The target is a Zn-ribbon domain-containing OB-fold protein from Nitrospirota: MARKKKEPRPDVVPFEIPDRIEMNYRYSYGGISPFFRAIKEEANLLGSRCARCKKTYLPPRINCSQCYRPTKWVPLGNEGTVITCTTVYYATSRFFSKTPFVCAYIRVDGADTLLLQNIILDDVTQARPGIRVRALFRPERKGEMADFYFVPV

The starting design is a 63-residue minibinder: GKEVDPEKVQKAMEVLEKVEDPEAIKTLAKEMKGMNPAEQYIILMFAQFAGVGEELFEKLINN

Co-folded model of the target and the binder:
Amino acid sequence: MARKKKEPRPDVVPFEIPDRIEMNYRYSYGGISPFFRAIKEEANLLGSRCARCKKTYLPPRINCSQCYRPTKWVPLGNEGTVITCTTVYYATSRFFSKTPFVCAYIRVDGADTLLLQNIILDDVTQARPGIRVRALFRPERKGEMADFYFVPV
Amino acid sequence: GKEVDPEKVQKAMEVLEKVEDPEAIKTLAKEMKGMNPAEQYIILMFAQFAGVGEELFEKLINN
Repeated sequence: MARKKKEPRPDVVPFEIPDRIEMNYRYSYGGISPFFRAIKEEANLLGSRCARCKKTYLPPRINCSQCYRPTKWVPLGNEGTVITCTTVYYATSRFFSKTPFVCAYIRVDGADTLLLQNIILDDVTQARPGIRVRALFRPERKGEMADFYFVPV
Repeated sequence: GKEVDPEKVQKAMEVLEKVEDPEAIKTLAKEMKGMNPAEQYIILMFAQFAGVGEELFEKLINN
């Protein structure tokens, strides 16, 4: 399959799952709605930082996991390093429209925790720990994890 | 490769909504070892926002 073909916006998005599964149950993001709002409105990754423990969370936390004090929101960059990843070769379900795809825990620069997200690349065998990646945001966003994905730098 | 079983994923989501019991996370990790990678990924995606994603992932990869 030629990756140079300009497909319309890819439907391979791991975050569609909340909408589809939530048809049968409710899920609340509570106090981390600024994270999803930053994705939707600013195409930006918003972490949270405990200044006391000097730990920056992405995904964000409202309170520090160590000292339990409130954190402060901090914008982060779009680049990071893959820490671990796996390739899903066969997942013919309505949750994923295309295989193979790569999912990974990524340490975004400036964060002390890992963000789980999809990586899109032409050759999935190139996905391995240590590679550098950057976030790309879709032009039309709903405030969901499906609004962005990572690609190799 | 297997299709994603929606019932397995939904059951895991219900555990994640009630994640006040450390033994529930340990049990979920054991059950996840029998799931395919797509199912695991979906569950971990939700777990990262429930505040237990790192713990669940560590238990999943460390046997």

The binder's third helix lies across a largely hydrophobic site. Its Tyr41 and Met45 meet target Leu116, while its Phe49 sits among target Ile32, Phe35 and Phe36. On the flanks, binder Val4 touches the target loop around Phe95, and binder Phe57 rests on target Thr84 and Tyr105.

All structures and binding outcomes here are computed predictions, not measurements. Each trial mutates the reference, the best binder so far.

What happens with glutamate 3 to isoleucine, valine 4 to lysine, glutamate 14 to arginine and leucine 44 to glutamine?

Result: Computed binding goes down, and no reliable complex emerges. Val4 had nestled against target Phe95 and Phe96, where a charge may be unwelcome.

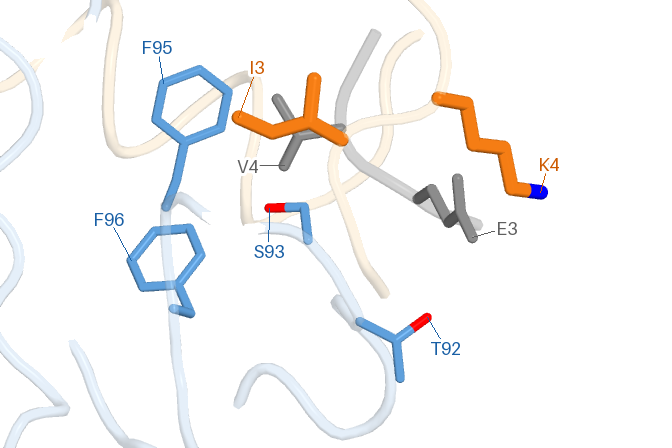
Valine 4 to lysine and glutamate 3 to isoleucine, overlaid on the earlier pose near target Thr92 and Phe95, with old side chains gray, new ones orange and target residues blue. The close-ups each come from a single predicted structure, whose polar contacts are dashed; the description keeps to bonds found in a majority of the models.

How about valine 4 to isoleucine, glutamate 17 to aspartate, methionine 45 to phenylalanine and phenylalanine 46 to methionine?

Result: The variant is predicted to bind more weakly, its placement uncertain. Flexible Met45 had fitted among target Phe15, Leu116 and Met145, where a rigid ring may struggle.

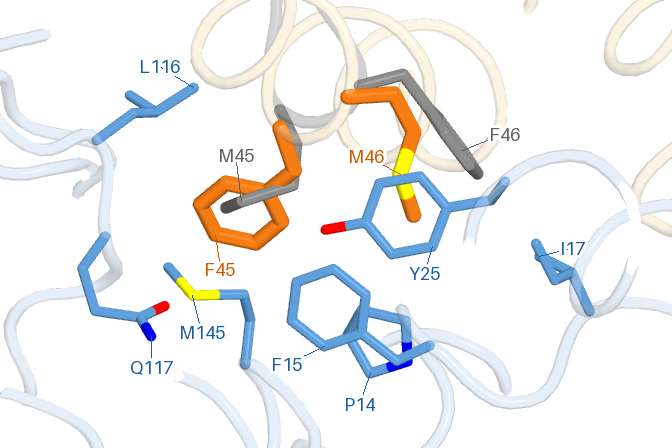
Methionine 45 to phenylalanine and phenylalanine 46 to methionine, near target Phe15, Ile17 and Leu116.

What do glutamine 10 to lysine, alanine 50 to lysine and asparagine 62 to serine do?

Result: Computed binding goes up, making this the reference. Lys50 only grazes the target, and the other two make no lasting contact. Binder Glu54 now leans on target Leu114, but the contacts leave the gain largely unexplained.

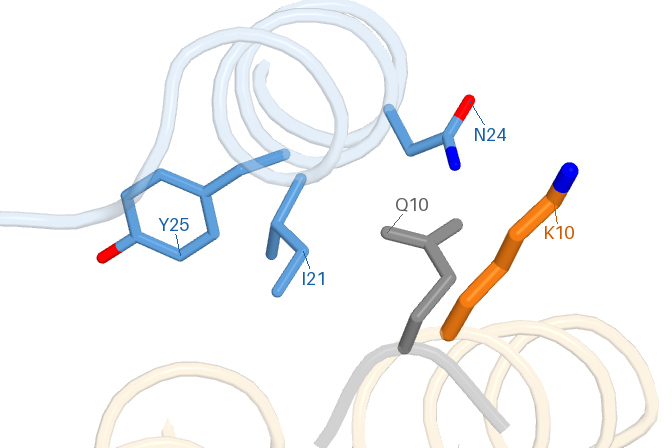
Glutamine 10 to lysine, near target Ile21 and Asn24.

What follows from tyrosine 41 to leucine, glutamine 48 to leucine, phenylalanine 49 to threonine and lysine 50 to isoleucine?

Result: The set is computed to be highly unfavorable, with no dependable pose. It removes two aromatic rings from hydrophobic patches, plus the groups that hydrogen-bonded to target Asn118 and the Leu116 backbone. Any of these losses could matter.

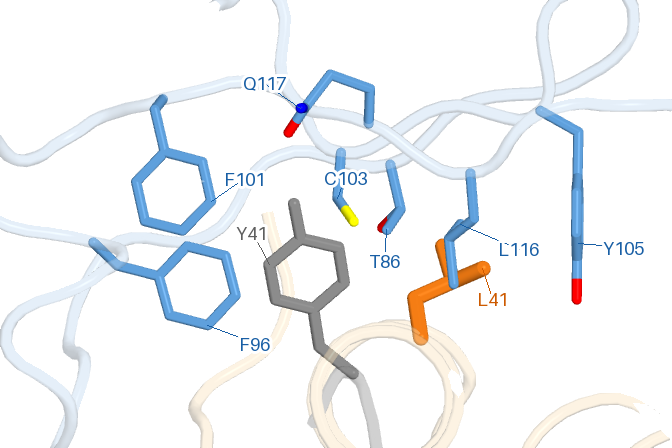
Tyrosine 41 to leucine, near target Phe101, Cys103 and Leu116.

How do lysine 2 to leucine, glutamate 3 to glycine and methionine 45 to arginine fare?

Result: Computed binding holds level, so the reference stays. Arg45 keeps methionine's contacts with target Leu116 and Met145, adding a salt bridge to Glu22 and hydrogen bonds to Gln117 and Asn118. Those gains may be offset as the binder loses its links to target Arg94 and Leu114.

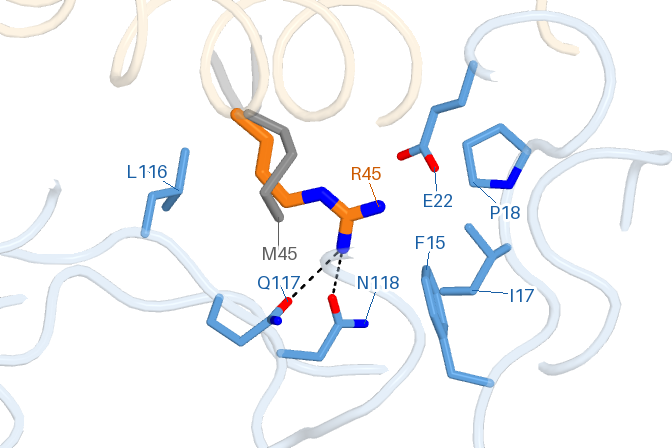
Methionine 45 to arginine, near target Glu22, Gln117 and Asn118.

What about lysine 2 to proline, proline 37 to alanine and phenylalanine 46 to alanine?

Result: Predicted binding is about the same, and nothing is kept. Pro2 settles on target Tyr90, while Ala37 loosens the contact with target Val88. Ala46 touches target Tyr27 in place of Tyr25 and Ser28, suggesting the large ring is dispensable.

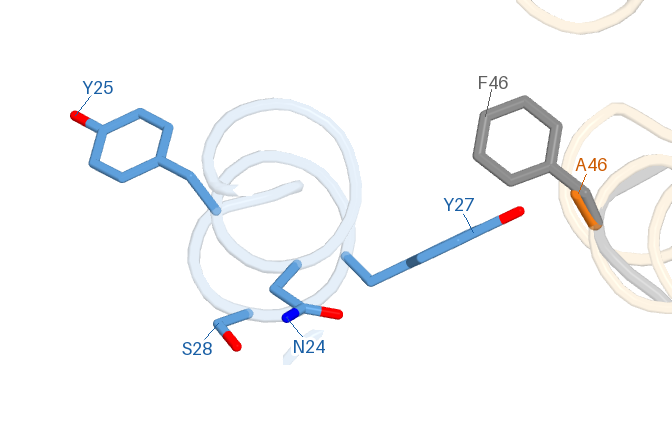
Phenylalanine 46 to alanine, near target Tyr25, Tyr27 and Ser28.

What comes of lysine 2 to tyrosine, glutamate 3 to aspartate, lysine 10 to arginine and phenylalanine 46 to arginine?

Result: These are predicted to diminish binding, although Tyr2 hydrogen-bonds to target Tyr90 and Arg46 to target Tyr25 and Ser28. The shorter Asp3 drops the salt bridge to target Arg94, and binder Tyr41 leaves target Phe15, perhaps outweighing the new bonds.

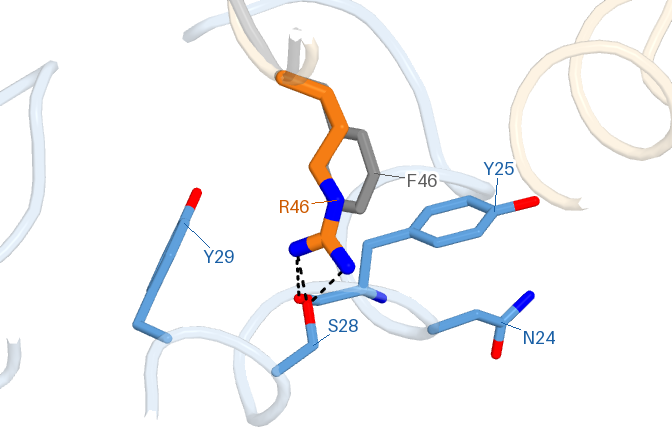
Phenylalanine 46 to arginine, near target Tyr25 and Ser28.

What happens with isoleucine 25 to leucine, methionine 45 to phenylalanine and lysine 50 to arginine?

Result: Computed binding falls sharply. The binder shifts, and Phe45 keeps target Met145 but loses Phe15 and Leu116. Both variants with this ring have fared worse, hinting that the spot needs a flexible chain.

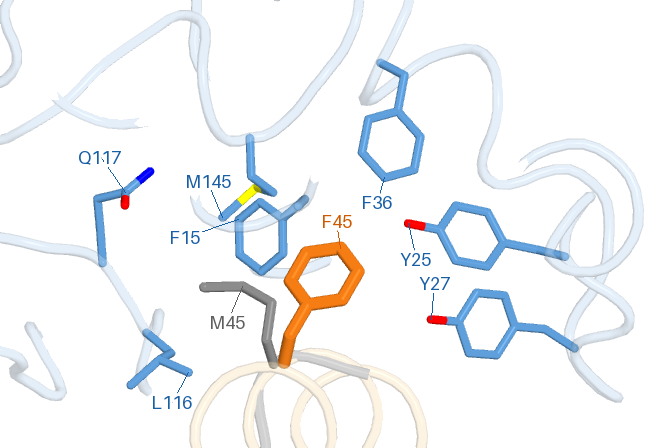
Methionine 45 to phenylalanine, near target Phe15, Leu116 and Met145.

How about glycine 1 to serine, proline 6 to glutamate, aspartate 21 to serine and phenylalanine 46 to alanine?

Result: This variant is predicted to bind more tightly and becomes the reference. Where proline hardly reached the target, Glu6 pairs its negative charge with target Arg94 and lies against Phe95. That is a plausible source of the gain, since Ala46 gives up its contacts and the serines add little.

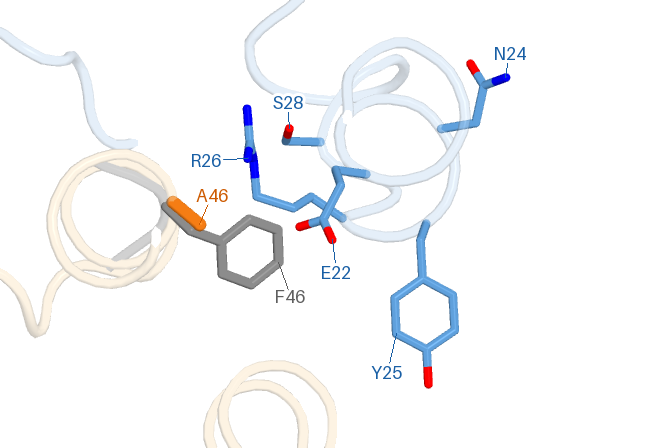
Phenylalanine 46 to alanine, near target Tyr25 and Ser28.

What do glutamate 6 to serine, glutamine 48 to leucine, lysine 50 to glutamate and glutamate 54 to tyrosine do?

Result: Computed binding drops steeply, leaving no trustworthy pose. Serine cannot form the salt bridge to target Arg94, and leucine cannot replace Gln48's hydrogen bond to the target backbone. Glu54, which bonded to the backbone of target Leu114, is gone too.

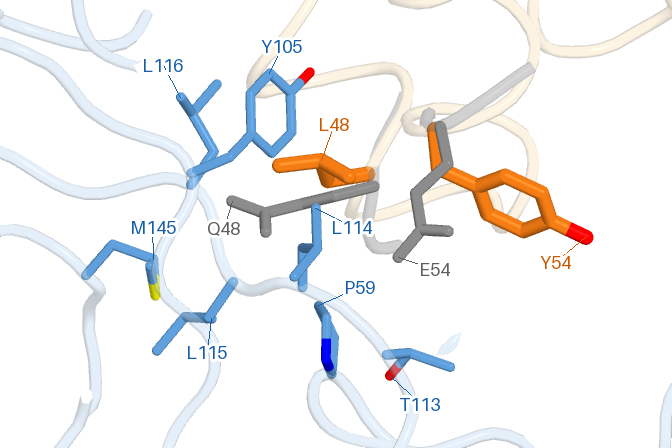
Glutamate 54 to tyrosine and glutamine 48 to leucine, overlaid on the earlier pose near target Leu114 and Leu116.

How do lysine 2 to tyrosine, glutamate 17 to tryptophan and tyrosine 41 to tryptophan fare?

Result: The variant is predicted to bind much more weakly. Trp41 still touches target Cys103 and Leu116, but loses Phe15 and the hydrogen bond to Asn118 as the binder shifts. Tyrosine's size and hydroxyl may suit this pocket better.

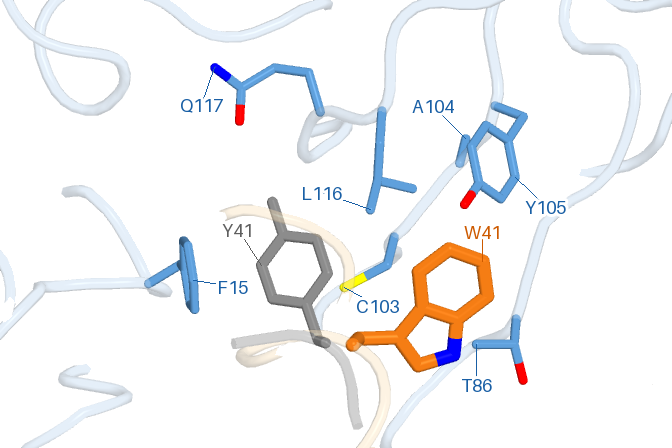
Tyrosine 41 to tryptophan, near target Phe15, Cys103 and Leu116.

What follows from glutamine 48 to phenylalanine, lysine 50 to isoleucine and glutamate 54 to threonine?

Result: The trio is computed to be strongly unfavorable, and the binder finds no convincing placement. Again both side chains that bonded to the target backbone at Leu114 and Leu116 are replaced, suggesting this strip needs polar partners of the right reach.

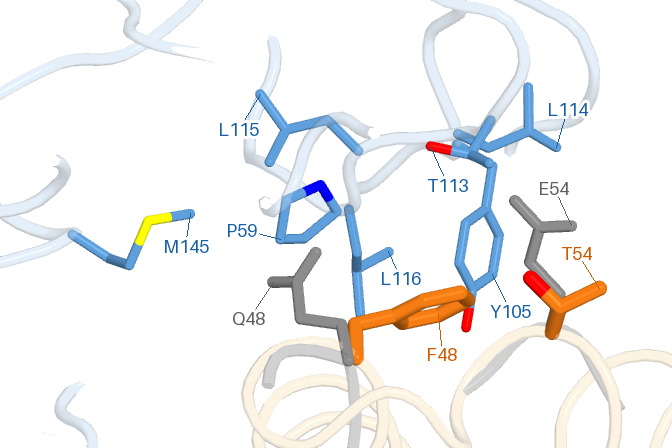
Glutamine 48 to phenylalanine and glutamate 54 to threonine, overlaid on the earlier pose near target Leu114 and Leu116.

What about lysine 2 to arginine, glutamate 3 to glutamine, leucine 44 to tryptophan and glutamate 54 to leucine?

Result: Computed binding goes far down. Leu44 only skimmed the target, whereas Trp44 meets target Phe95, Leu116, Gln117 and Met145 in a different binding pose. Leu54 loses target Leu114. The bulky ring may gain its contacts at the expense of the original fit.

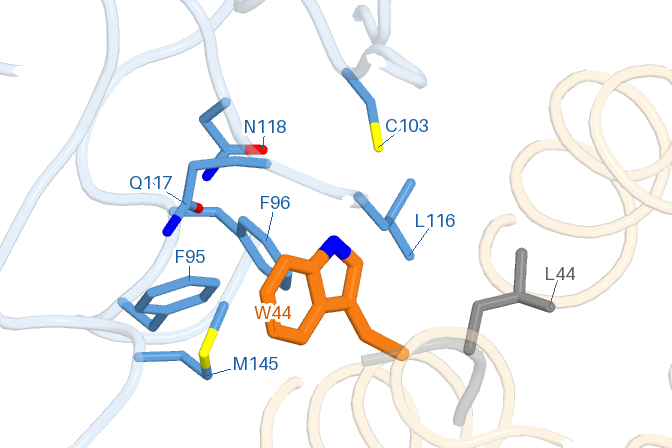
Leucine 44 to tryptophan, near target Phe95, Leu116 and Met145.

What comes of serine 1 to threonine, glutamate 54 to aspartate and phenylalanine 57 to isoleucine?

Result: They are predicted to diminish binding, and the pose moves. Asp54 trades target Leu114 for a salt bridge with Arg61, while Ile57 keeps target Tyr105 but loses Thr84. Both may be too short to hold the earlier arrangement.

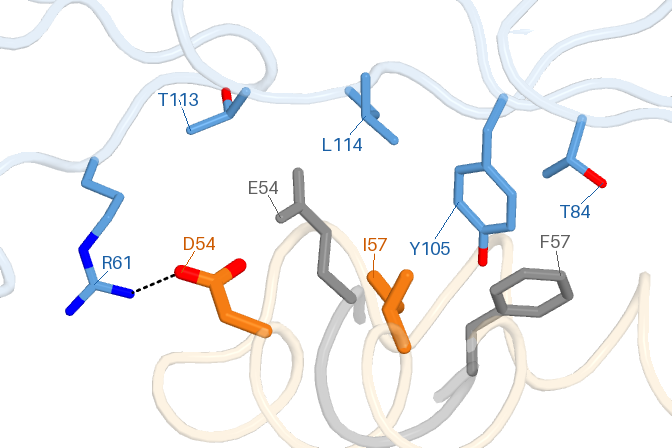
Phenylalanine 57 to isoleucine and glutamate 54 to aspartate, near target Arg61, Tyr105 and Leu114.

What happens with valine 4 to alanine, glutamate 17 to aspartate, phenylalanine 49 to tyrosine and phenylalanine 57 to glutamine?

Result: Computed binding plunges, with no reliable complex. Positions 4 and 57 lose hydrophobic surface, and Tyr49 would bring a hydroxyl into the oily pocket around target Ile32 and Phe36. Their separate effects are unknown.

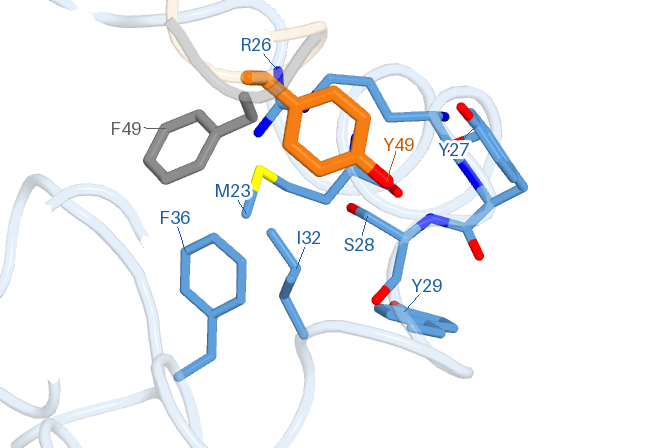
Phenylalanine 49 to tyrosine, overlaid on the earlier pose near target Ile32 and Phe36.

How about lysine 2 to proline, aspartate 5 to serine, leucine 60 to isoleucine and isoleucine 61 to glutamine?

Result: The set is predicted to boost binding and becomes the reference. Of the new residues, only Pro2 steadily touches the target, at Tyr90, while binder Val4 gains a backbone hydrogen bond with target Thr92. Proline may stiffen the tail, though it brought no net gain in an earlier combination.

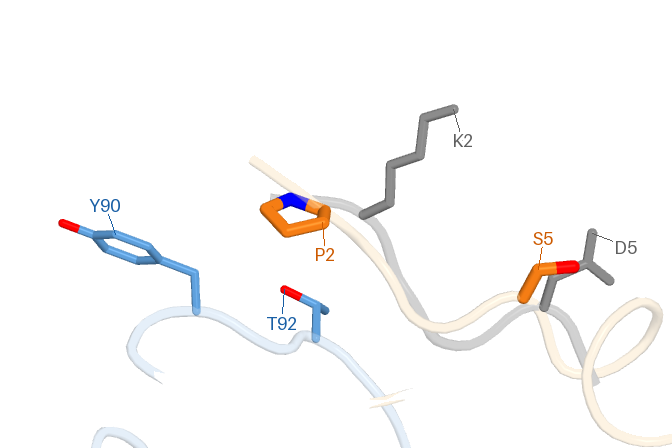
Lysine 2 to proline and aspartate 5 to serine, near target Tyr90 and Thr92.

What do glutamate 3 to isoleucine, leucine 16 to phenylalanine, phenylalanine 49 to valine and phenylalanine 57 to leucine do?

Result: Predicted binding is far weaker. Val49 loses target Ile32, Phe35, Pro59 and Met145, apparently too small to fill the pocket. The binder shifts, also letting go of target Thr84 and Thr92.

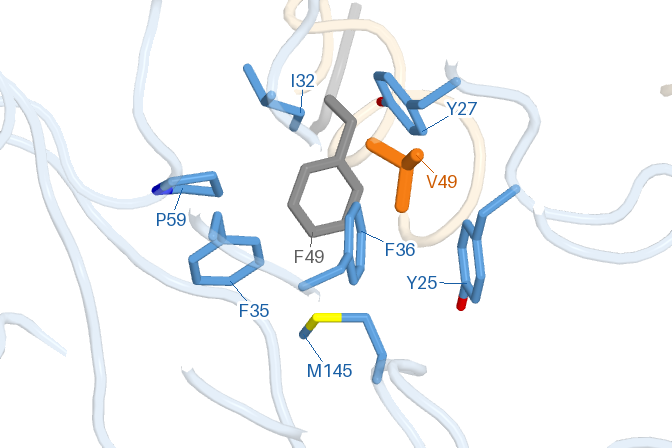
Phenylalanine 49 to valine, near target Ile32, Phe35 and Met145.

The best design carries the three favorable sets of mutations, which introduced Lys50, Glu6 and Pro2 among others. It is predicted to bind far more tightly than the start, with a confidently modeled interface: SPEVSEEKVKKAMEVLEKVESPEAIKTLAKEMKGMNPAEQYIILMAAQFKGVGEELFEKIQSN

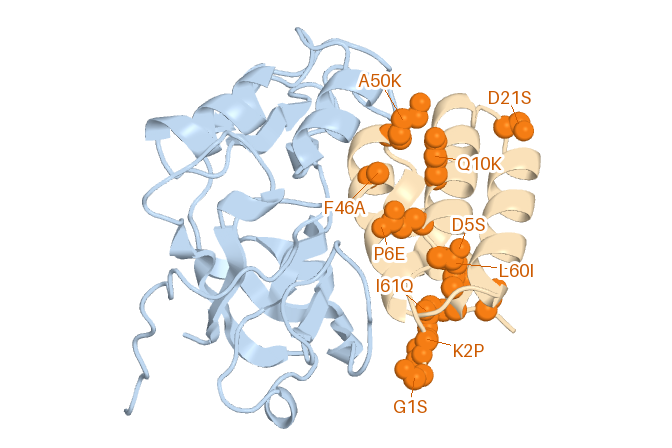
The final complex, with the target pale blue, the binder pale orange and side chains that differ from the start as orange spheres.

No mutation was tested alone, so the lessons are inferences. In the binder's core contacts, the predictions favor Phe49 for the target's Ile32, Phe35 and Phe36 pocket, Tyr41 for packing on Leu116 and bonding to Asn118, and a flexible chain at 45, such as methionine or perhaps arginine. They favor polar Gln48 and Glu54 for the target backbone at Leu116 and Leu114, and Phe57 against target Thr84 and Tyr105.

Along the target loop from Tyr90 to Phe96, the predictions favor binder Pro2, a compact hydrophobic Val4, and Glu6 facing target Arg94. Alanine appears sufficient at binder position 46. The changes to avoid are bulky rings at 41 beyond tyrosine's size or at 44 and 45, smaller side chains at 41, 49 or 57, and hydrophobic replacements at 48 or 54.